The target was a GAF domain-containing protein from a Crocinitomicaceae bacterium, and the sequence used may represent just one domain of it. The binding site spread across helices, loops and a strand, mixing acidic and basic side chains with a few nonpolar ones.

Target sequence: MKRETINYNDLYAETKGLLDQTVPLYTNLGNFAALLKHKSNWFWVGFYEVVGQQLILNAFQGPPACVKIPYGKGVCGKSWELETSIIVNNVNEFEGHIACNEASKSEIVIPIFDSKKNIAFILDIDHHTFNAFSKRDEIGIKKSISLIESLL

The starting design, a 93-residue minibinder: NLGLRKVRLVLRDEPPNSAYQSEVKEFRTLDEALAQIKDPGLRGVAESLVRQAVALGEPSQFERLYGRYRVKVKVRPDEAIAVIIVTRLPPNQ

The binder met the site mainly with its strands, which faced a stretch around target E81, L82 and E83 and a second area formed by target F113, K117 and K142. All binding outcomes here were computed from predicted structures, and nothing was measured. Each mutant was made from the best design so far, called the reference, and compared with it.

## Mutant 1: E14→R

The replacement E14→R, in the binder's first strand, was predicted to destabilize the complex. The glutamate had formed a salt bridge with target K117, whereas the arginine found no lasting partner. Binder Y20 also lost its contacts with target F113 and K142. A positive charge near the target lysine may have disturbed this side of the interface. The starting design remained the reference.

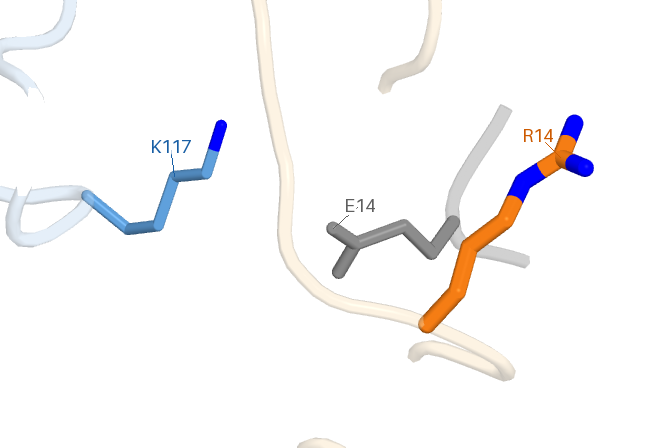
Binder E14→R beside target K117, with the old side chain in gray, the new one in orange and the target in blue. In every panel, a dashed line is a polar contact in that particular model; only those that persist from model to model count as bonds in the text.

## Mutant 2: L65→N

In the third strand, L65→N was computed to be favorable. Neither the leucine nor the polar asparagine made a persistent contact with the target, so the interface offered no explanation. This mutant became the reference.

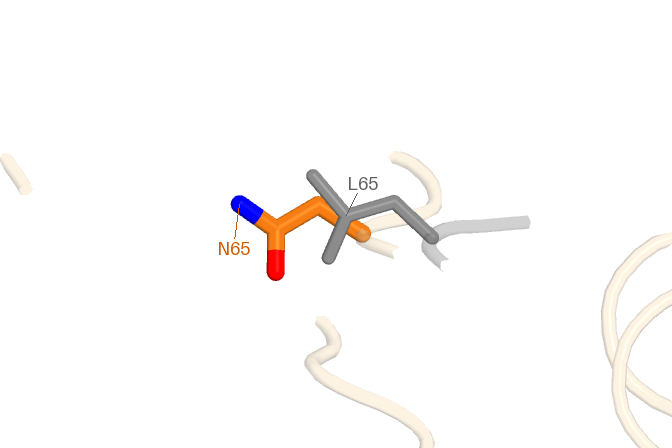
Binder L65→N, with no target residue near enough to be drawn.

## Mutant 3: R8→F

R8→F, in the first strand, was predicted to stabilize the complex greatly. The arginine had rested against target L82 and paired with target E81, but it had also lain close to the positive charge of target K78. Phenylalanine kept only the contact with L82. Elsewhere, binder V24 settled against target T84, binder K74 exchanged its packing against target E83 for packing and a hydrogen bond with target Y71, and binder R70 lost touch with target K117.

An uncharged ring probably suited the leucine surface and relieved repulsion from K78, benefits that appeared to outweigh the lost salt bridge. F8 was carried forward.

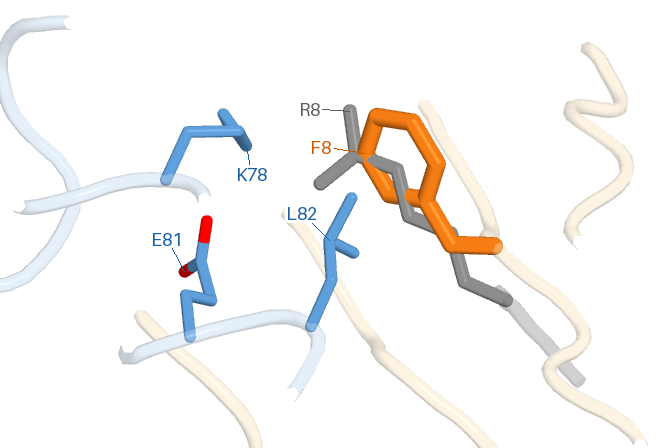
Binder R8→F with target K78, E81 and L82.

## Mutant 4: R76→H

The fourth-strand replacement R76→H was computed to be unfavorable. Although close to target K73 and K78, the arginine had lain against Y71 and G72, hydrogen-bonded to the G72 backbone and formed a salt bridge with E81. Histidine retained only the packing with Y71, and binder K74 lost its hydrogen bond to that tyrosine. The shorter, mostly neutral side chain apparently could not span these partners, and R76 was kept.

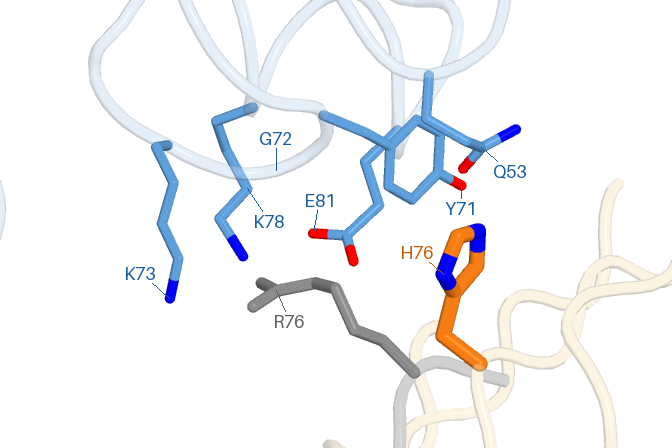
Binder R76→H among target Q53, Y71, G72, K73, K78 and E81.

## Mutant 5: P15→L/S18→G/A19→Q

Together, P15→L/S18→G/A19→Q were predicted to stabilize the complex. In the first strand, P15 had grazed target K117, while L15 made no regular contact. In the second, where neither S18 nor A19 had engaged the target, G18 formed a backbone hydrogen bond with K117, and Q19 lay against target K142 and hydrogen-bonded to its backbone. Binder E14 ceased to pack against K117.

The new bonds plausibly anchored the second strand, although this mutant alone could not divide the credit. All three replacements entered the reference.

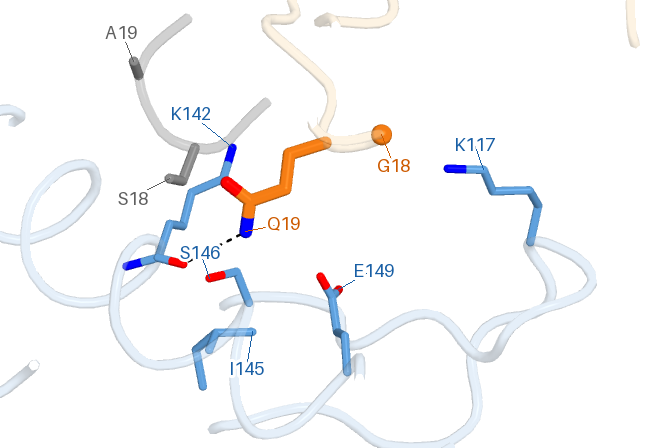
Binder S18→G and A19→Q, with the old binder superimposed on the new pose, near target K117, K142, I145, S146 and E149.

## Mutant 6: V10→I/Y20→K/K74→R

The combination V10→I/Y20→K/K74→R was computed to be strongly unfavorable. In the first strand, I10 made fuller contact with target L82 than valine had. In the second, Y20 had packed against target F113 and made a backbone hydrogen bond with target K142, but K20 only brushed both. In the fourth, R74 preserved the lysine's bonds to the backbone of target W80 and E81 and its salt bridge with E83, adding packing against E83 but losing the hydrogen bond to target Y71.

Binder G18 and Q19 also lost their hydrogen bonds to the target, while binder R12 gained one to the E83 backbone. A loosened second strand was a likely cause, but no single replacement could be blamed. None was retained.

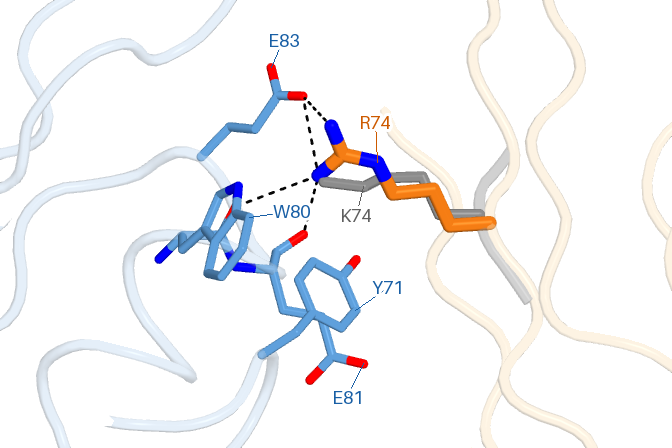
Binder K74→R with target Y71, W80, E81 and E83.

## Mutant 7: K6→R

K6→R left the predicted stability essentially unchanged. Both side chains reached from the first strand to form a salt bridge with target E95. The arginine also approached the like charge of target K78, and binder K74 gained packing against target E83. Either basic residue seemed adequate, and the reference kept K6.

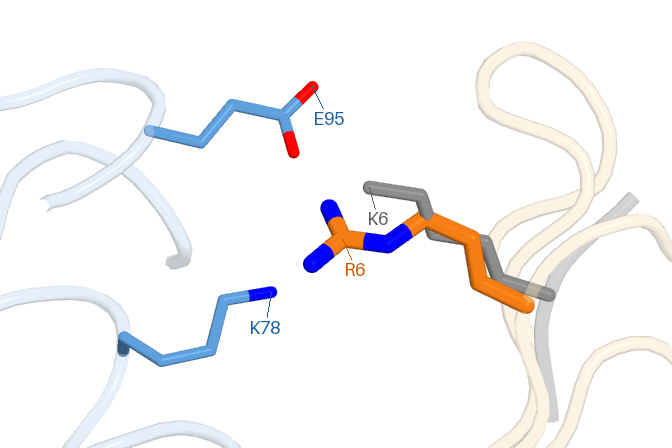
Binder K6→R near target K78 and E95.

## Mutant 8: V83→L

In the fifth strand, V83→L was predicted to destabilize the complex. Leucine sat against target E81 and L82, as valine had, and binder V24 gained contact with L82. However, binder K74 lost its hydrogen bond to the backbone of target W80. The longer side chain may have shifted a closely fitted region, and valine stayed.

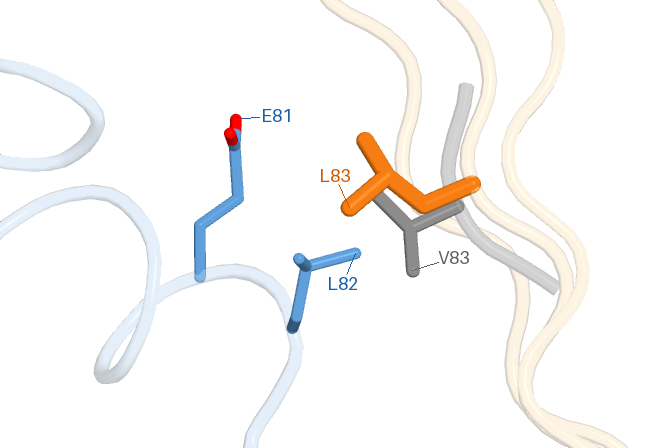
Binder V83→L facing target E81 and L82.

## Mutant 9: V83→K

At the same position, V83→K was computed to be highly unfavorable. Lysine maintained the packing against target E81 and L82 and added a salt bridge with E81. Binder R5, V10 and R12 also gained contacts, with target E95, T84 and E83 respectively. Against this, binder K74 lost its bond to target W80, binder R76 its packing with target Y71, and binder E79 its salt bridge with target K73.

The new ion pairs apparently could not repay the cost of fitting a long, charged side chain into a space suited to valine. The reference was unchanged.

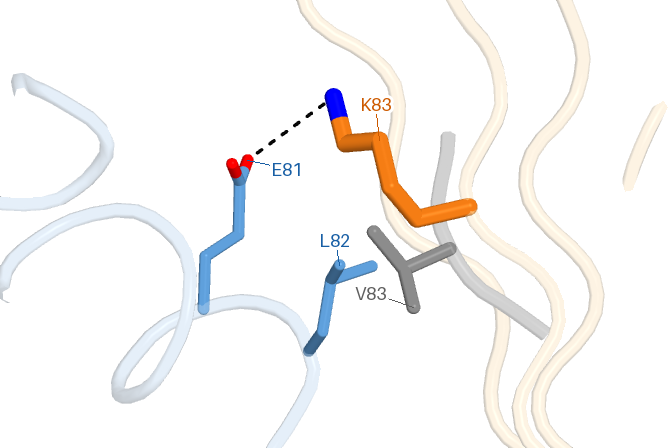
Binder V83→K with target E81 and L82.

## Mutant 10: Y20→F

Removing a hydroxyl group from the second strand by Y20→F was computed to be neutral. Phenylalanine preserved the packing with target F113 and the backbone hydrogen bond with target K142. It also touched target K117, which lost its salt bridge with binder E14. The ring therefore seemed to matter more than the hydroxyl. Y20 remained in the reference.

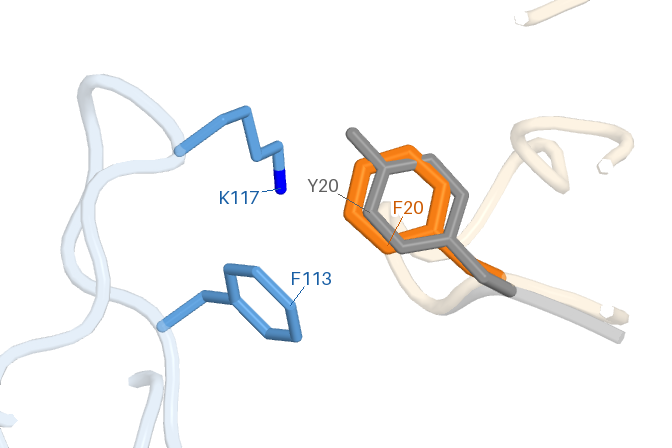
Binder Y20→F beside target F113 and K117.

## Mutant 11: G18→S

The reversion G18→S was predicted to destabilize the complex. Both residues made the backbone hydrogen bond with target K117, so the contacts did not account for the difference. Glycine may have allowed a backbone shape or a close approach that a side chain hindered. This mutant isolated one of the replacements in mutant 5 and indicated that G18, which was kept, contributed in that setting.

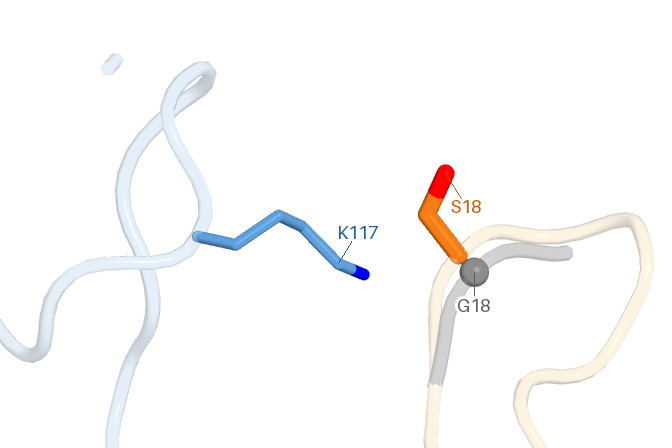
Binder G18→S next to target K117.

## Mutant 12: Y20→R

Y20→R was computed to be unfavorable. Like tyrosine, arginine lay against target F113 and made the backbone hydrogen bond with K142. It added a salt bridge with target E149, but brought its charge near target K117, which lost its hydrogen bond with binder G18. New hydrogen bonds from binder R12 to target E83 and from binder S22 to target T84 did not make up the difference. A neutral ring probably fitted better between F113 and K117, and tyrosine was retained.

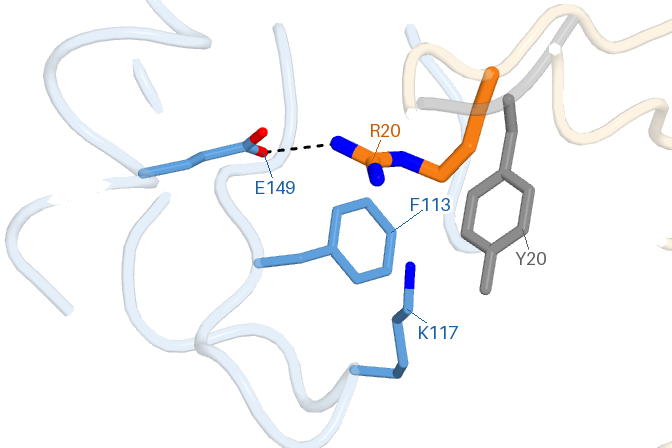
Binder Y20→R among target F113, K117 and E149.

## Mutant 13: K72→L

No appreciable change in stability was predicted for K72→L, in the fourth strand. The lysine's salt bridge with target E83 gave way to a glancing leucine contact, while binder K74 gained packing against that glutamate. Because binder R12 and K74 also paired with E83, the bridge from K72 may have been redundant. The replacement was not adopted.

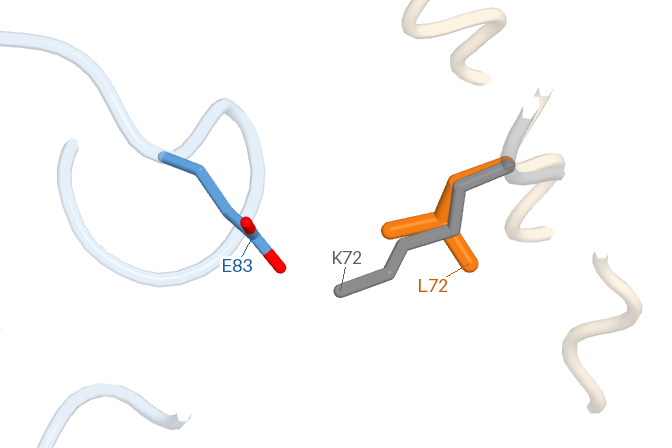
Binder K72→L beside target E83.

## Mutant 14: E14→M

The first-strand replacement E14→M was computed to be neither favorable nor unfavorable. Methionine lay along target K117 in place of the glutamate's salt bridge. Nonpolar contact may have compensated, or the bridge may have been worth little to begin with. The reference kept E14.

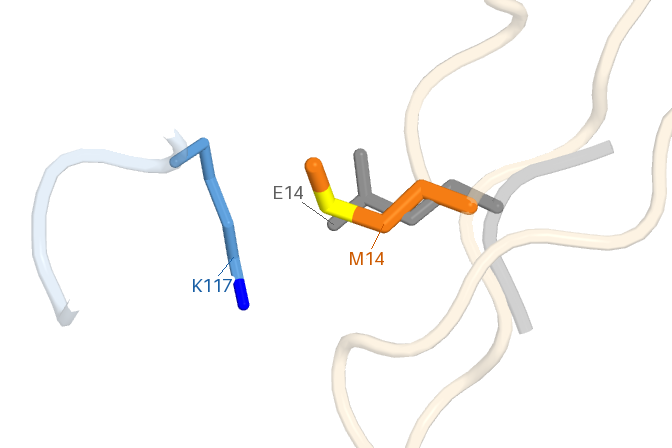
Binder E14→M with target K117.

## Mutant 15: E14→Q

With E14→Q, the complex was predicted to be about as stable as before. Glutamine made only a marginal contact with target K117, so the salt bridge appeared dispensable even without packing to replace it. This suggested that arginine in mutant 1 had suffered from its positive charge more than from the lost bridge, although it had been tested in an earlier reference. E14 again stayed.

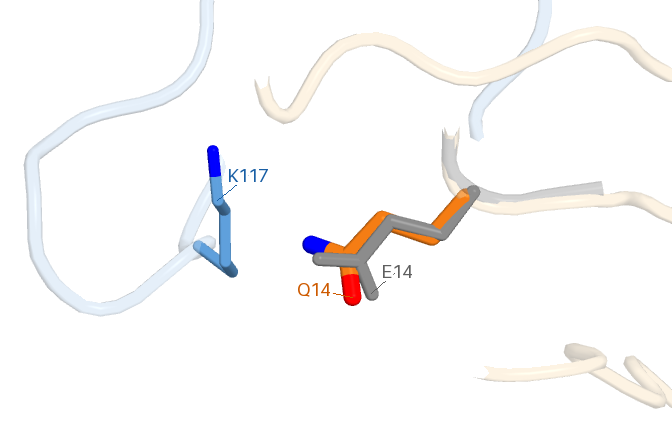
Binder E14→Q near target K117.

## Mutant 16: I85→L

I85→L, in the fifth strand, was computed to be neutral. Both isomers rested against target E83, which suggested that the position of the side-chain branch mattered little here. Isoleucine was retained.

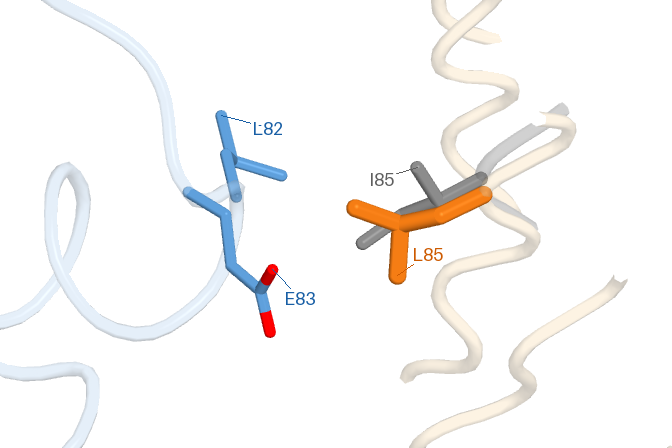
Binder I85→L with target L82 and E83.

## Mutant 17: G18→F

Introducing a ring into the second strand with G18→F was predicted to destabilize the complex. Phenylalanine packed against target K117, but the backbone hydrogen bond made by glycine disappeared, and the positive charge of binder R70 came close to that lysine. Taken with the serine result, this implied that the position was best left without a side chain. G18 remained.

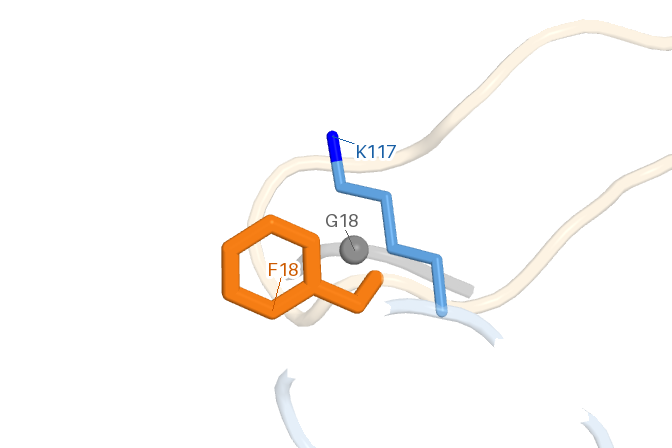
Binder G18→F beside target K117.

## Mutant 18: S22→A

S22→A had no clear effect on computed stability. Serine and alanine each made only light contact with target T84 from the second strand, so the hydroxyl probably contributed little. The reference was left as it was.

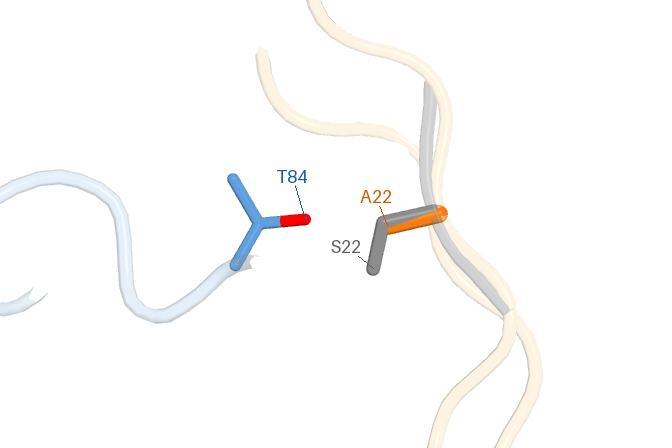
Binder S22→A near target T84.

## The final design and what the target favored

The best design was mutant 5, which carried R8→F/P15→L/S18→G/A19→Q/L65→N relative to the start. Its interface was predicted with confidence, and its binding was computed to be far more favorable than that of the starting design.

Final sequence: NLGLRKVFLVLRDELPNGQYQSEVKEFRTLDEALAQIKDPGLRGVAESLVRQAVALGEPSQFERNYGRYRVKVKVRPDEAIAVIIVTRLPPNQ

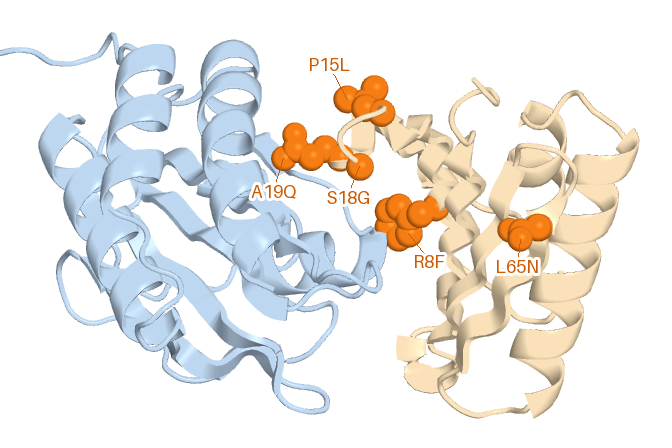
The whole final complex, with the target in pale blue, the binder in pale orange and the side chains that differ from the start as orange spheres.

Around target E81 and L82, the predictions favored nonpolar packing from an aromatic residue at binder position 8 and a compact valine at 83. Basic residues bordered this patch. Binder R76 reached target Y71 and E81 and was preferred to histidine, while binder K74, never replaced alone, engaged target Y71, E83 and the backbone of W80 and E81. Near target F113, K117 and K142, the favored arrangement was glycine at binder position 18 and a neutral aromatic ring at 20. Binder Q19 added contacts there, though its own contribution was not isolated, and N65 was favorable for reasons the contacts did not reveal.

The predictions disfavored longer side chains at binder position 83, serine or phenylalanine at 18, and arginine at 8, 14 or 20, all positions neighboring target lysines. They tolerated conservative replacements at 6, 22 and 85, and the loss of the salt bridge at 14 or 72 to an uncharged residue. Overall, they rewarded well-fitted packing and preserved backbone hydrogen bonds more consistently than additional ion pairs.